The target was the TFIIS-type domain-containing protein from Candidatus Aenigmatarchaeota archaeon.

Target sequence: MTLEYITMREMENSKGEVKGRIRIMKTKEETSAMVDITCPECGYNEKRREEWREPFVTGLKMKQAFFLKCSKCAYSVKMLKLKKEAAKKAKAAKK

Starting minibinder sequence: SSAERFIKEIEDVAAEEGVSLFDAYSGVFEAIMKELGVVELDLISFAFDGIFSKDDIRRIVRKVKNQ

Predicted structure:
């Protein structure tokens, strides 16, 4: 099995409180990703599979993003997929 | 590659401990985030040479197993 993509991010609710999180993992062999979401607004947590295509993975090659909705409330989020260059610069800045 | 070796070590430890790959990867990534002081981390940062040994990965995955 080969890992294609993994990301973990914390999410703020409308009050600015960090109460949500998103974990996404995709292997090269699979056509879907495992997504673990905790909604920052209502606290609902679930693991589900999202197909590695529209509407979950959206945008142009250079500006791809993930689109996710809470299954229980109206919360939704669109997260830019980090590029190798941006992550490398962030790592360098921390050192 | 070193990134592939690191990924394989996590997979091997997950199998040893009976922890799902998702939980093992998530635990190790959370530990990296804590070590680097960041609030987000993507795969492309896996080229962090020497951040965790295989024994460190075991300790992390065992902690996840007990959650």
């Amino acid at each position: 099995m080969t890992l294609e993509y993994i990301t973990m991010r914390e999410m703020e609710n409308s009050k600015g409180e960090v109460k949500g999180r998103i974990r996404i993992m995709k292997t090269k062999e699979e056509t879907s990703a495992m997504v673990d979401i905790t909604c920052p607004e209502c606290g609902y947590n679930e693991k589900r599979r999202e197909e590695w295509r529209e509407p979950f993975v959206t945008g142009l090659k250079m500006k791809q993003a993930f689109f996710l909705k809470c299954s229980k409330c109206a919360y939704s989020v669109k997260m830019l997929k980090l590029k190798k260059e941006a992550a490398k610069k962030a790592k360098a800045a921390k050192k | 590659s070193s990134a592939e070796r690191f990924i394989k070590e996590i997979e091997d430890v997950a199998a040893e401990e009976g922890v799902s790959l998702f939980d093992a990867y998530s635990g190790v990534f959370e530990a990296i985030m804590k070590e680097l002081g960041v609030v987000e981390l993507d795969l492309i940062s896996f080229a962090f040479d020497g951040i965790f040994s295989k024994d460190d990965i075991r300790r992390i995955v065992r902690k996840v197993k007990n959650q």

All structures and binding effects described here were predicted by computation, not measured in a laboratory.

## Step 1: positions 22 and 40

Versus the starting design, the first template, p.Phe22Asp + p.Glu40Tyr was predicted to bind worse. Binder Phe22, in helix 2, had rested against target Arg23, Met25, Met34, Asp36 and Lys47. Binder Glu40, in the strand, had touched target Leu82 and formed a salt bridge with Arg9. The variant could not be placed reliably, and losing either the ring or the acid may have been responsible.

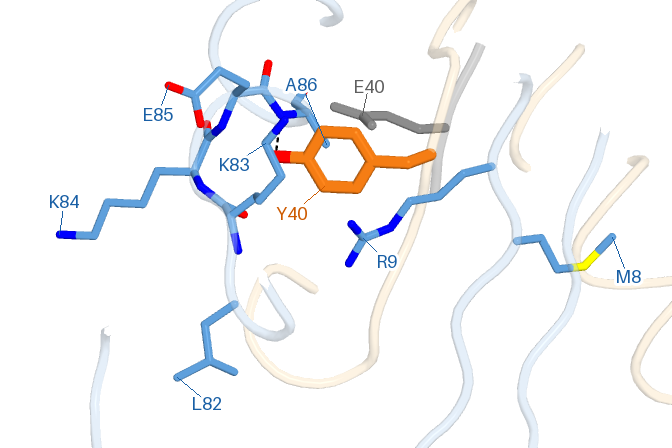
p.Glu40Tyr (old side chain gray, new orange) is shown with target residues in blue, including Arg9 and Leu82. Only one of the repeated predictions is pictured each time, with dashes for its possible hydrogen bonds; some don't hold up in repeat predictions, and the text doesn't count them.

## Step 2: position 37

The computed binding call for p.Gly37Ser was a loss. Binder Gly37 had made no lasting target contact, and the variant's placement was uncertain. This loop may need a backbone conformation that glycine adopts more easily.

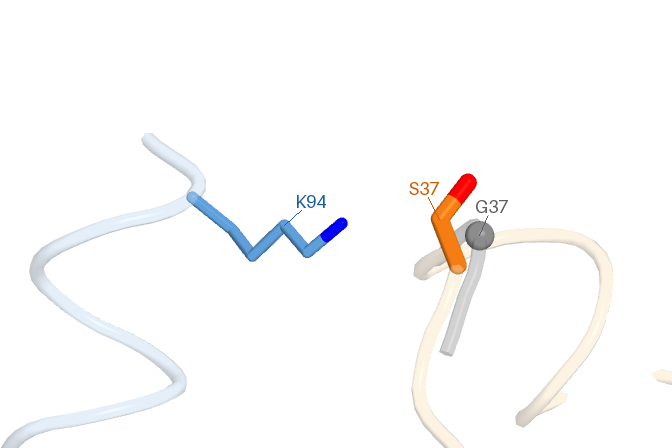
p.Gly37Ser is shown with target Lys94, the variant superimposed on the earlier design's pose.

## Step 3: position 45

Against the template, the predicted outcome for p.Ser45Asp was a wash. In a binder loop, serine had grazed target Ala87, and aspartate only grazed Lys91, so the added charge apparently found no firm partner.

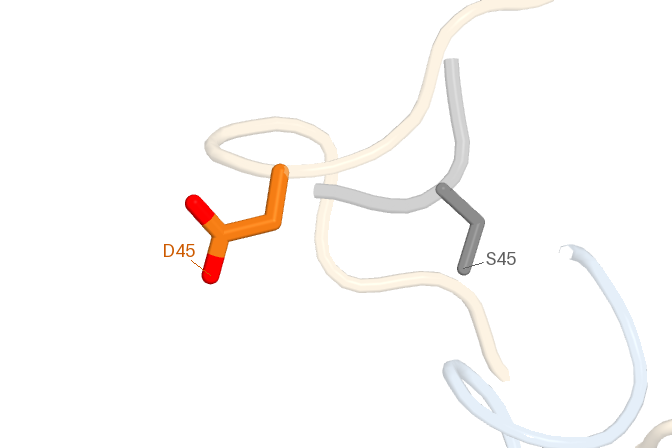
p.Ser45Asp is shown with the old binder superimposed on the new pose and no target residue near enough to draw.

## Step 4: position 43

The p.Leu43Phe variant probably bound about equally, according to the model. Just past the binder's strand, leucine had contacted target Leu3, Glu4 and Ile6. Phenylalanine retained only Ile6, including the hydrogen bond between the backbones, which may have mattered more than side-chain reach.

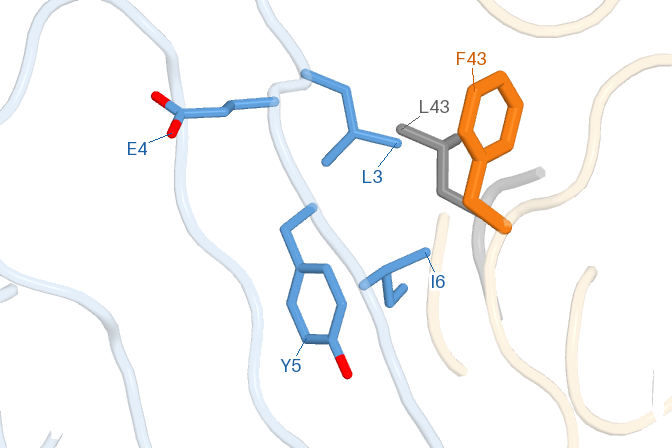
p.Leu43Phe is shown with target Leu3, Glu4, Tyr5 and Ile6.

## Step 5: positions 41 and 44

Versus the template, p.Leu41Val + p.Ile44Gln was predicted to bind better. Binder Val41 kept leucine's backbone hydrogen bond to target Thr7 and added one to Met8, while binder Val39 gained one to target Glu10. In the following loop, Ile44 had leaned on target Lys83, whereas Gln44 merely brushed Leu82 and Lys84. The salt bridge from binder Glu40 to target Arg9 disappeared.

Valine favors strand geometry and may have extended the backbone pairing, although neither substitution was tested alone. Both entered the template.

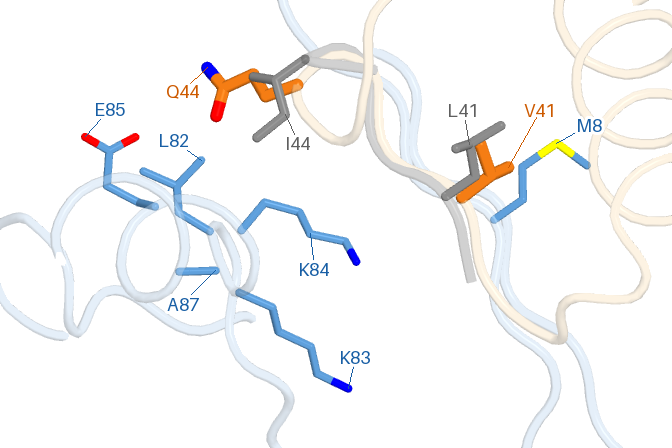
p.Leu41Val + p.Ile44Gln is shown with target residues including Met8, Leu82, Lys83 and Lys84.

## Step 6: position 22

The predicted binding call for p.Phe22Trp was a gain. In this template, phenylalanine had reached target Met25, Met34 and Lys47, and tryptophan also covered Arg23 and Asp36. The larger ring plausibly suited this patch of methionines and charged side chains. Elsewhere, binder Asp42 regained a hydrogen bond to target Tyr5. Trp22 was carried forward.

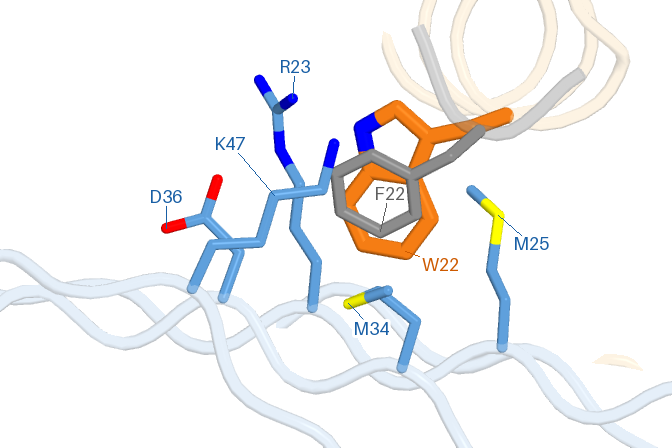
p.Phe22Trp is shown with target Arg23, Met25, Met34, Asp36 and Lys47.

## Step 7: positions 11 and 30

With the template as reference, the computed outcome for p.Glu11Phe + p.Glu30Val was a large loss. Binder Glu11, in helix 1, had skimmed the target's first three residues, and Glu30, in helix 2, had formed a salt bridge with target Arg23. No dependable arrangement emerged for the variant. Removing that bridge or exposing hydrophobic side chains could each have contributed.

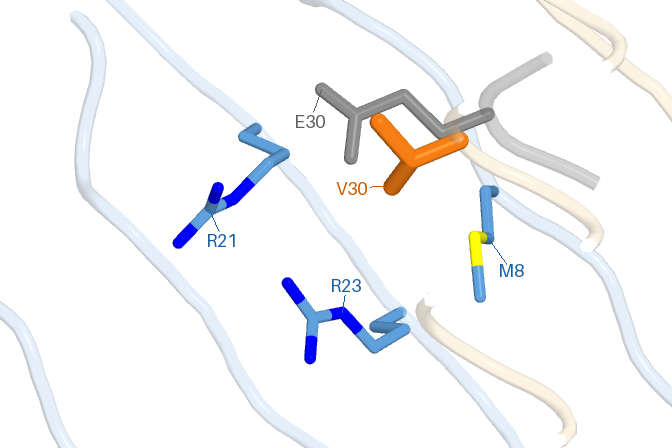
p.Glu30Val is shown with target Met8, Arg21 and Arg23.

## Step 8: positions 11 and 43

The p.Glu11Asp + p.Leu43Phe variant was expected to bind worse. The shorter binder Asp11 brushed only target Met1, losing faint contacts with Thr2 and Leu3, while Phe43 preserved leucine's contacts with target Leu3 and Ile6. Phe43 had been neutral earlier, which cast suspicion on Asp11, though the template had since changed.

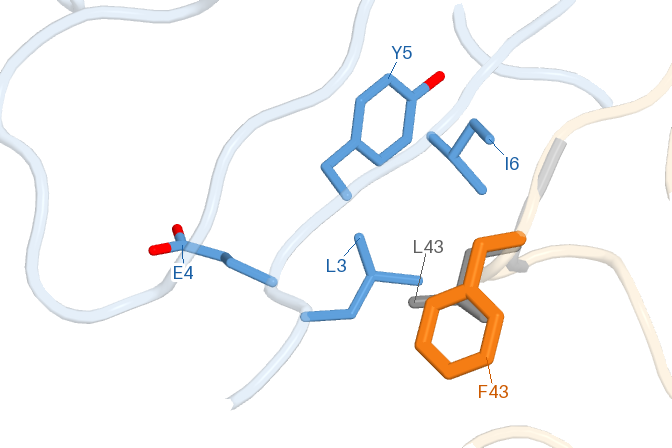
p.Leu43Phe is shown beside target residues Leu3 through Ile6.

## Step 9: positions 22 and 44

Versus the template, p.Trp22Phe + p.Gln44Ile was predicted to bind far worse. Binder Phe22 lost tryptophan's contact with target Arg23. Gln44 had lightly touched target Lys81, Leu82 and Lys84, but Ile44 had no persistent partner. Binder Asp42 also lost its hydrogen bonds to target Tyr5 and the Leu82 backbone. Polar glutamine may suit this lysine-rich stretch better, but the two reversions were not separated.

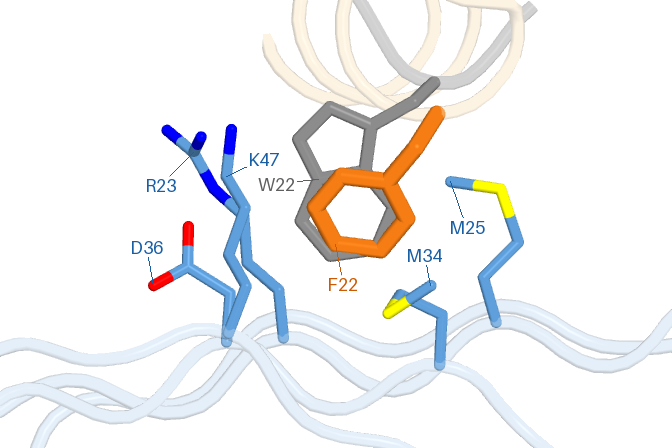
p.Trp22Phe is shown with target Arg23, Met25, Met34, Asp36 and Lys47.

## Step 10: position 36

The modelled binding call for p.Leu36Tyr was a loss. At the end of binder helix 2, leucine had lain against target Ala90 and Lys94, and tyrosine held neither. The binder shifted, and its Val39 lost the backbone bond to target Glu10, suggesting that the bulkier ring fitted poorly.

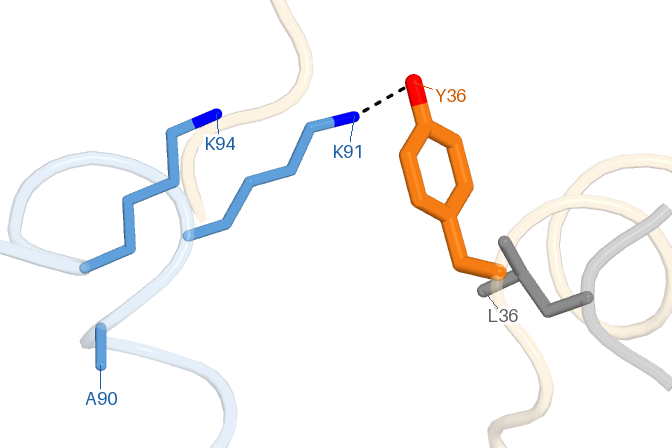
p.Leu36Tyr is shown with target Ala90, Lys91 and Lys94.

## Step 11: position 39

Relative to the template, the predicted outcome for p.Val39Arg was a gain. In the loop before the binder's strand, arginine kept valine's packing and backbone bond with target Glu10 and added a salt bridge to Glu12. A long, basic side chain seemed to complement this acidic patch, and Arg39 was retained.

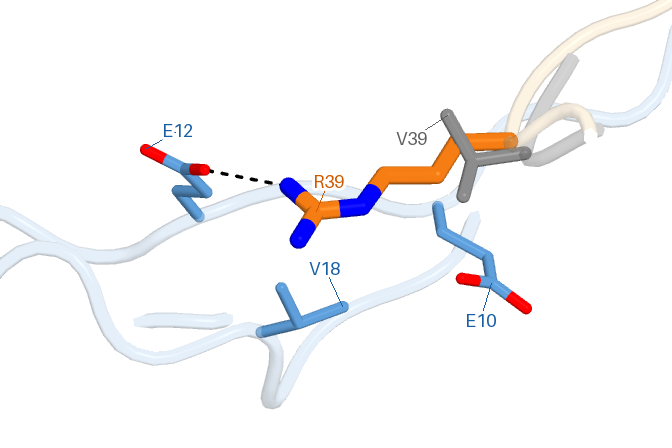
p.Val39Arg is shown with target Glu10, Glu12 and Val18.

## Step 12: positions 11 and 56

The p.Glu11Arg + p.Asp56Glu variant probably bound better, by prediction. Where binder Glu11 had only skimmed the target's N-terminus, arginine made a hydrogen bond to the Met1 backbone. Binder position 56, in helix 3, made no sustained contact with either side chain. The new bond offered a plausible but unisolated explanation, and both substitutions joined the template.

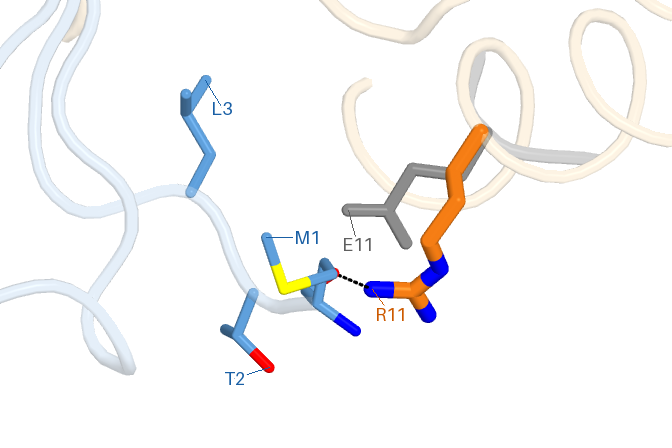
p.Glu11Arg is shown with target Met1, Thr2 and Leu3.

## Step 13: position 36

Versus the updated template, p.Leu36Tyr was computed to bind worse. Binder Leu36 had by now only grazed target Ala90, and tyrosine grazed Lys91 instead. Such faint contacts did not explain the loss.

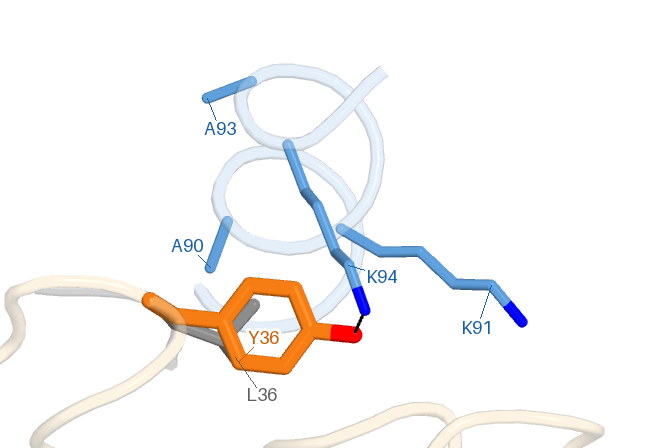
p.Leu36Tyr is shown with target Ala90, Lys91, Ala93 and Lys94.

## Step 14: position 39

The predicted binding call for p.Arg39Lys was no change. Binder Lys39 preserved the packing and backbone bond with target Glu10 but lacked the bridge to Glu12. Positive charge near these glutamates may thus have counted for more than a particular ion pair. Arg39 stayed.

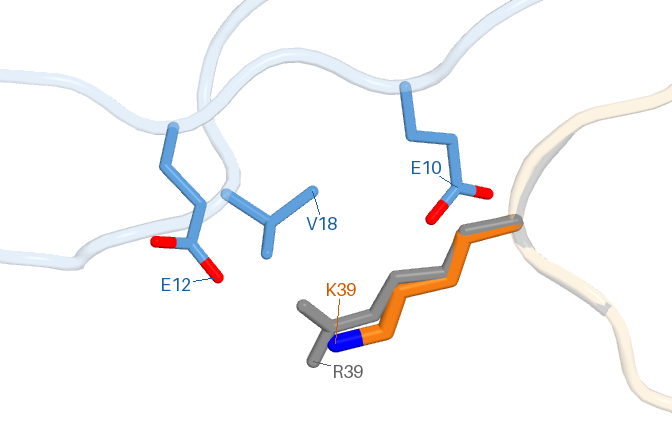
p.Arg39Lys is shown with target Glu10, Glu12 and Val18.

## Step 15: position 52

Compared with the template, the modelled outcome for p.Phe52Pro was a wash. Neither side chain engaged the target consistently, and this binder loop apparently tolerated proline's restricted backbone.

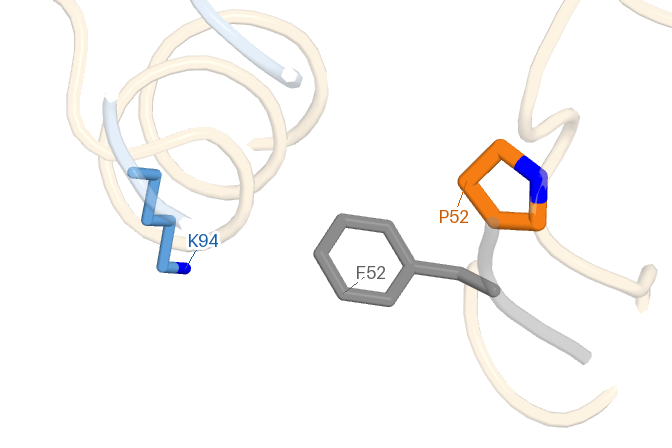
p.Phe52Pro is shown with target Lys94.

## Step 16: positions 22 and 29

The p.Trp22Phe + p.Phe29Met variant was expected to bind worse. Binder Phe22 reached the same target residues as tryptophan. In helix 2, Met29 kept phenylalanine's contacts with target Ile6 and Met8 and added Thr7, but binder Asp42, Leu43 and Ser45 lost packing on target Thr7, Tyr5 and Leu82, respectively. Flexible methionine may have supported the interface less well than a rigid ring.

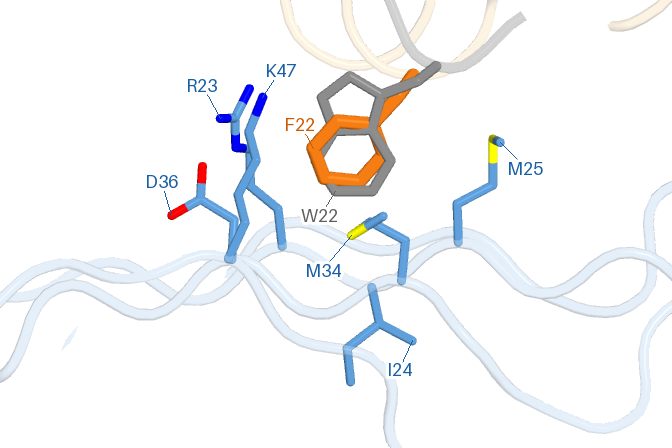
p.Trp22Phe is shown with target residues including Arg23, Met25, Met34 and Lys47.

## Step 17: positions 22 and 52

Versus the template, p.Trp22Phe + p.Phe52Tyr was predicted to bind about equally well. Binder Phe22 again matched tryptophan's contacts, and Tyr52, like phenylalanine, had no steady partner. Binder Arg11 lost its bond to target Met1 without a net penalty. Tryptophan's advantage therefore seemed to depend on context, which pointed toward Met29 in step 16 without proving its role.

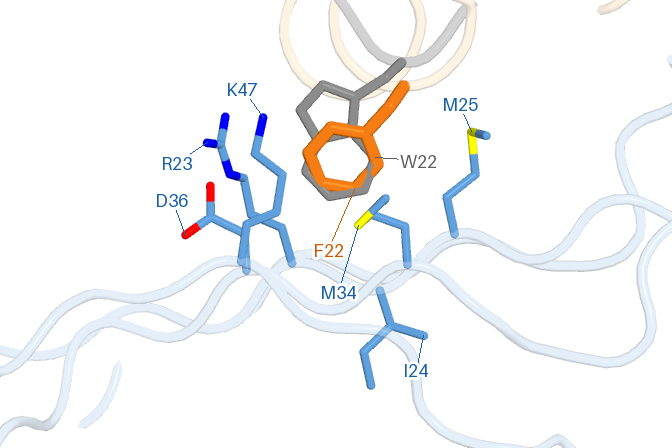
p.Trp22Phe is shown with target Arg23, Ile24, Met25, Met34, Asp36 and Lys47.

## Step 18: position 42

The computed binding call for p.Asp42Trp was no change. In the binder's strand, aspartate had hydrogen-bonded to target Tyr5 and the Leu82 backbone. Tryptophan gave up both bonds, kept packing on target Tyr5, Thr7 and Leu82, and spread onto Lys83, Ala86 and Ala87. The wider contact apparently offset the lost polar interactions.

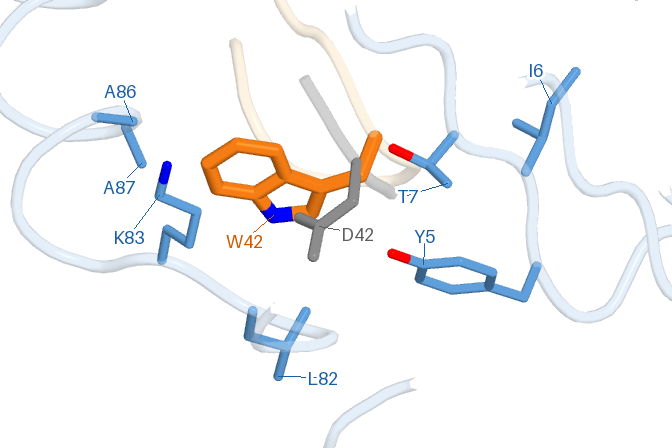
p.Asp42Trp is shown with target residues including Tyr5, Thr7, Leu82, Lys83, Ala86 and Ala87.

## The final design

The best design was the template from step 12, carrying p.Glu11Arg + p.Phe22Trp + p.Val39Arg + p.Leu41Val + p.Ile44Gln + p.Asp56Glu. It was predicted to bind far better than the starting design, with a confidently modelled interface.

Final sequence: SSAERFIKEIRDVAAEEGVSLWDAYSGVFEAIMKELGVREVDLQSFAFDGIFSKDEIRRIVRKVKNQ

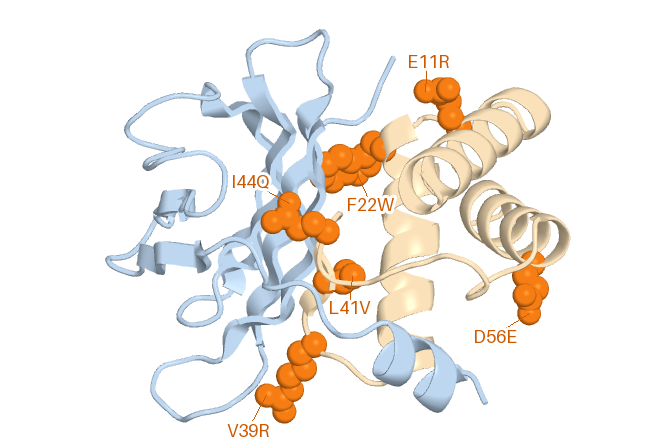
The final complex is shown with the target pale blue, the binder pale orange and side chains that differ from the start as orange spheres.

The predictions favored backbone pairing of binder positions 39, 41 and 43 with the target strand from Ile6 to Glu10, with valine at 41 accompanied by glutamine at 44. They also favored aromatic side chains on binder helix 2: tryptophan, or in some contexts phenylalanine, at 22 against target Met25 and Met34, and phenylalanine at 29 against target Ile6 and Met8.

Around this core, the preferred designs had a basic residue at binder position 39 near target Glu10 and Glu12, glutamate at 30 facing target Arg23, and arginine at 11 by the target's N-terminus. Binder position 42 accepted either hydrogen-bonding aspartate or broadly packing tryptophan, while 43, 45 and 52 tolerated the single substitutions tried.

The predictions argued against tyrosine at binder position 36 and serine at 37. Less certainly, because they were tested only in pairs, they discouraged aspartate or phenylalanine at 11, aspartate at 22, methionine at 29, valine at 30, tyrosine at 40 and a return to isoleucine at 44.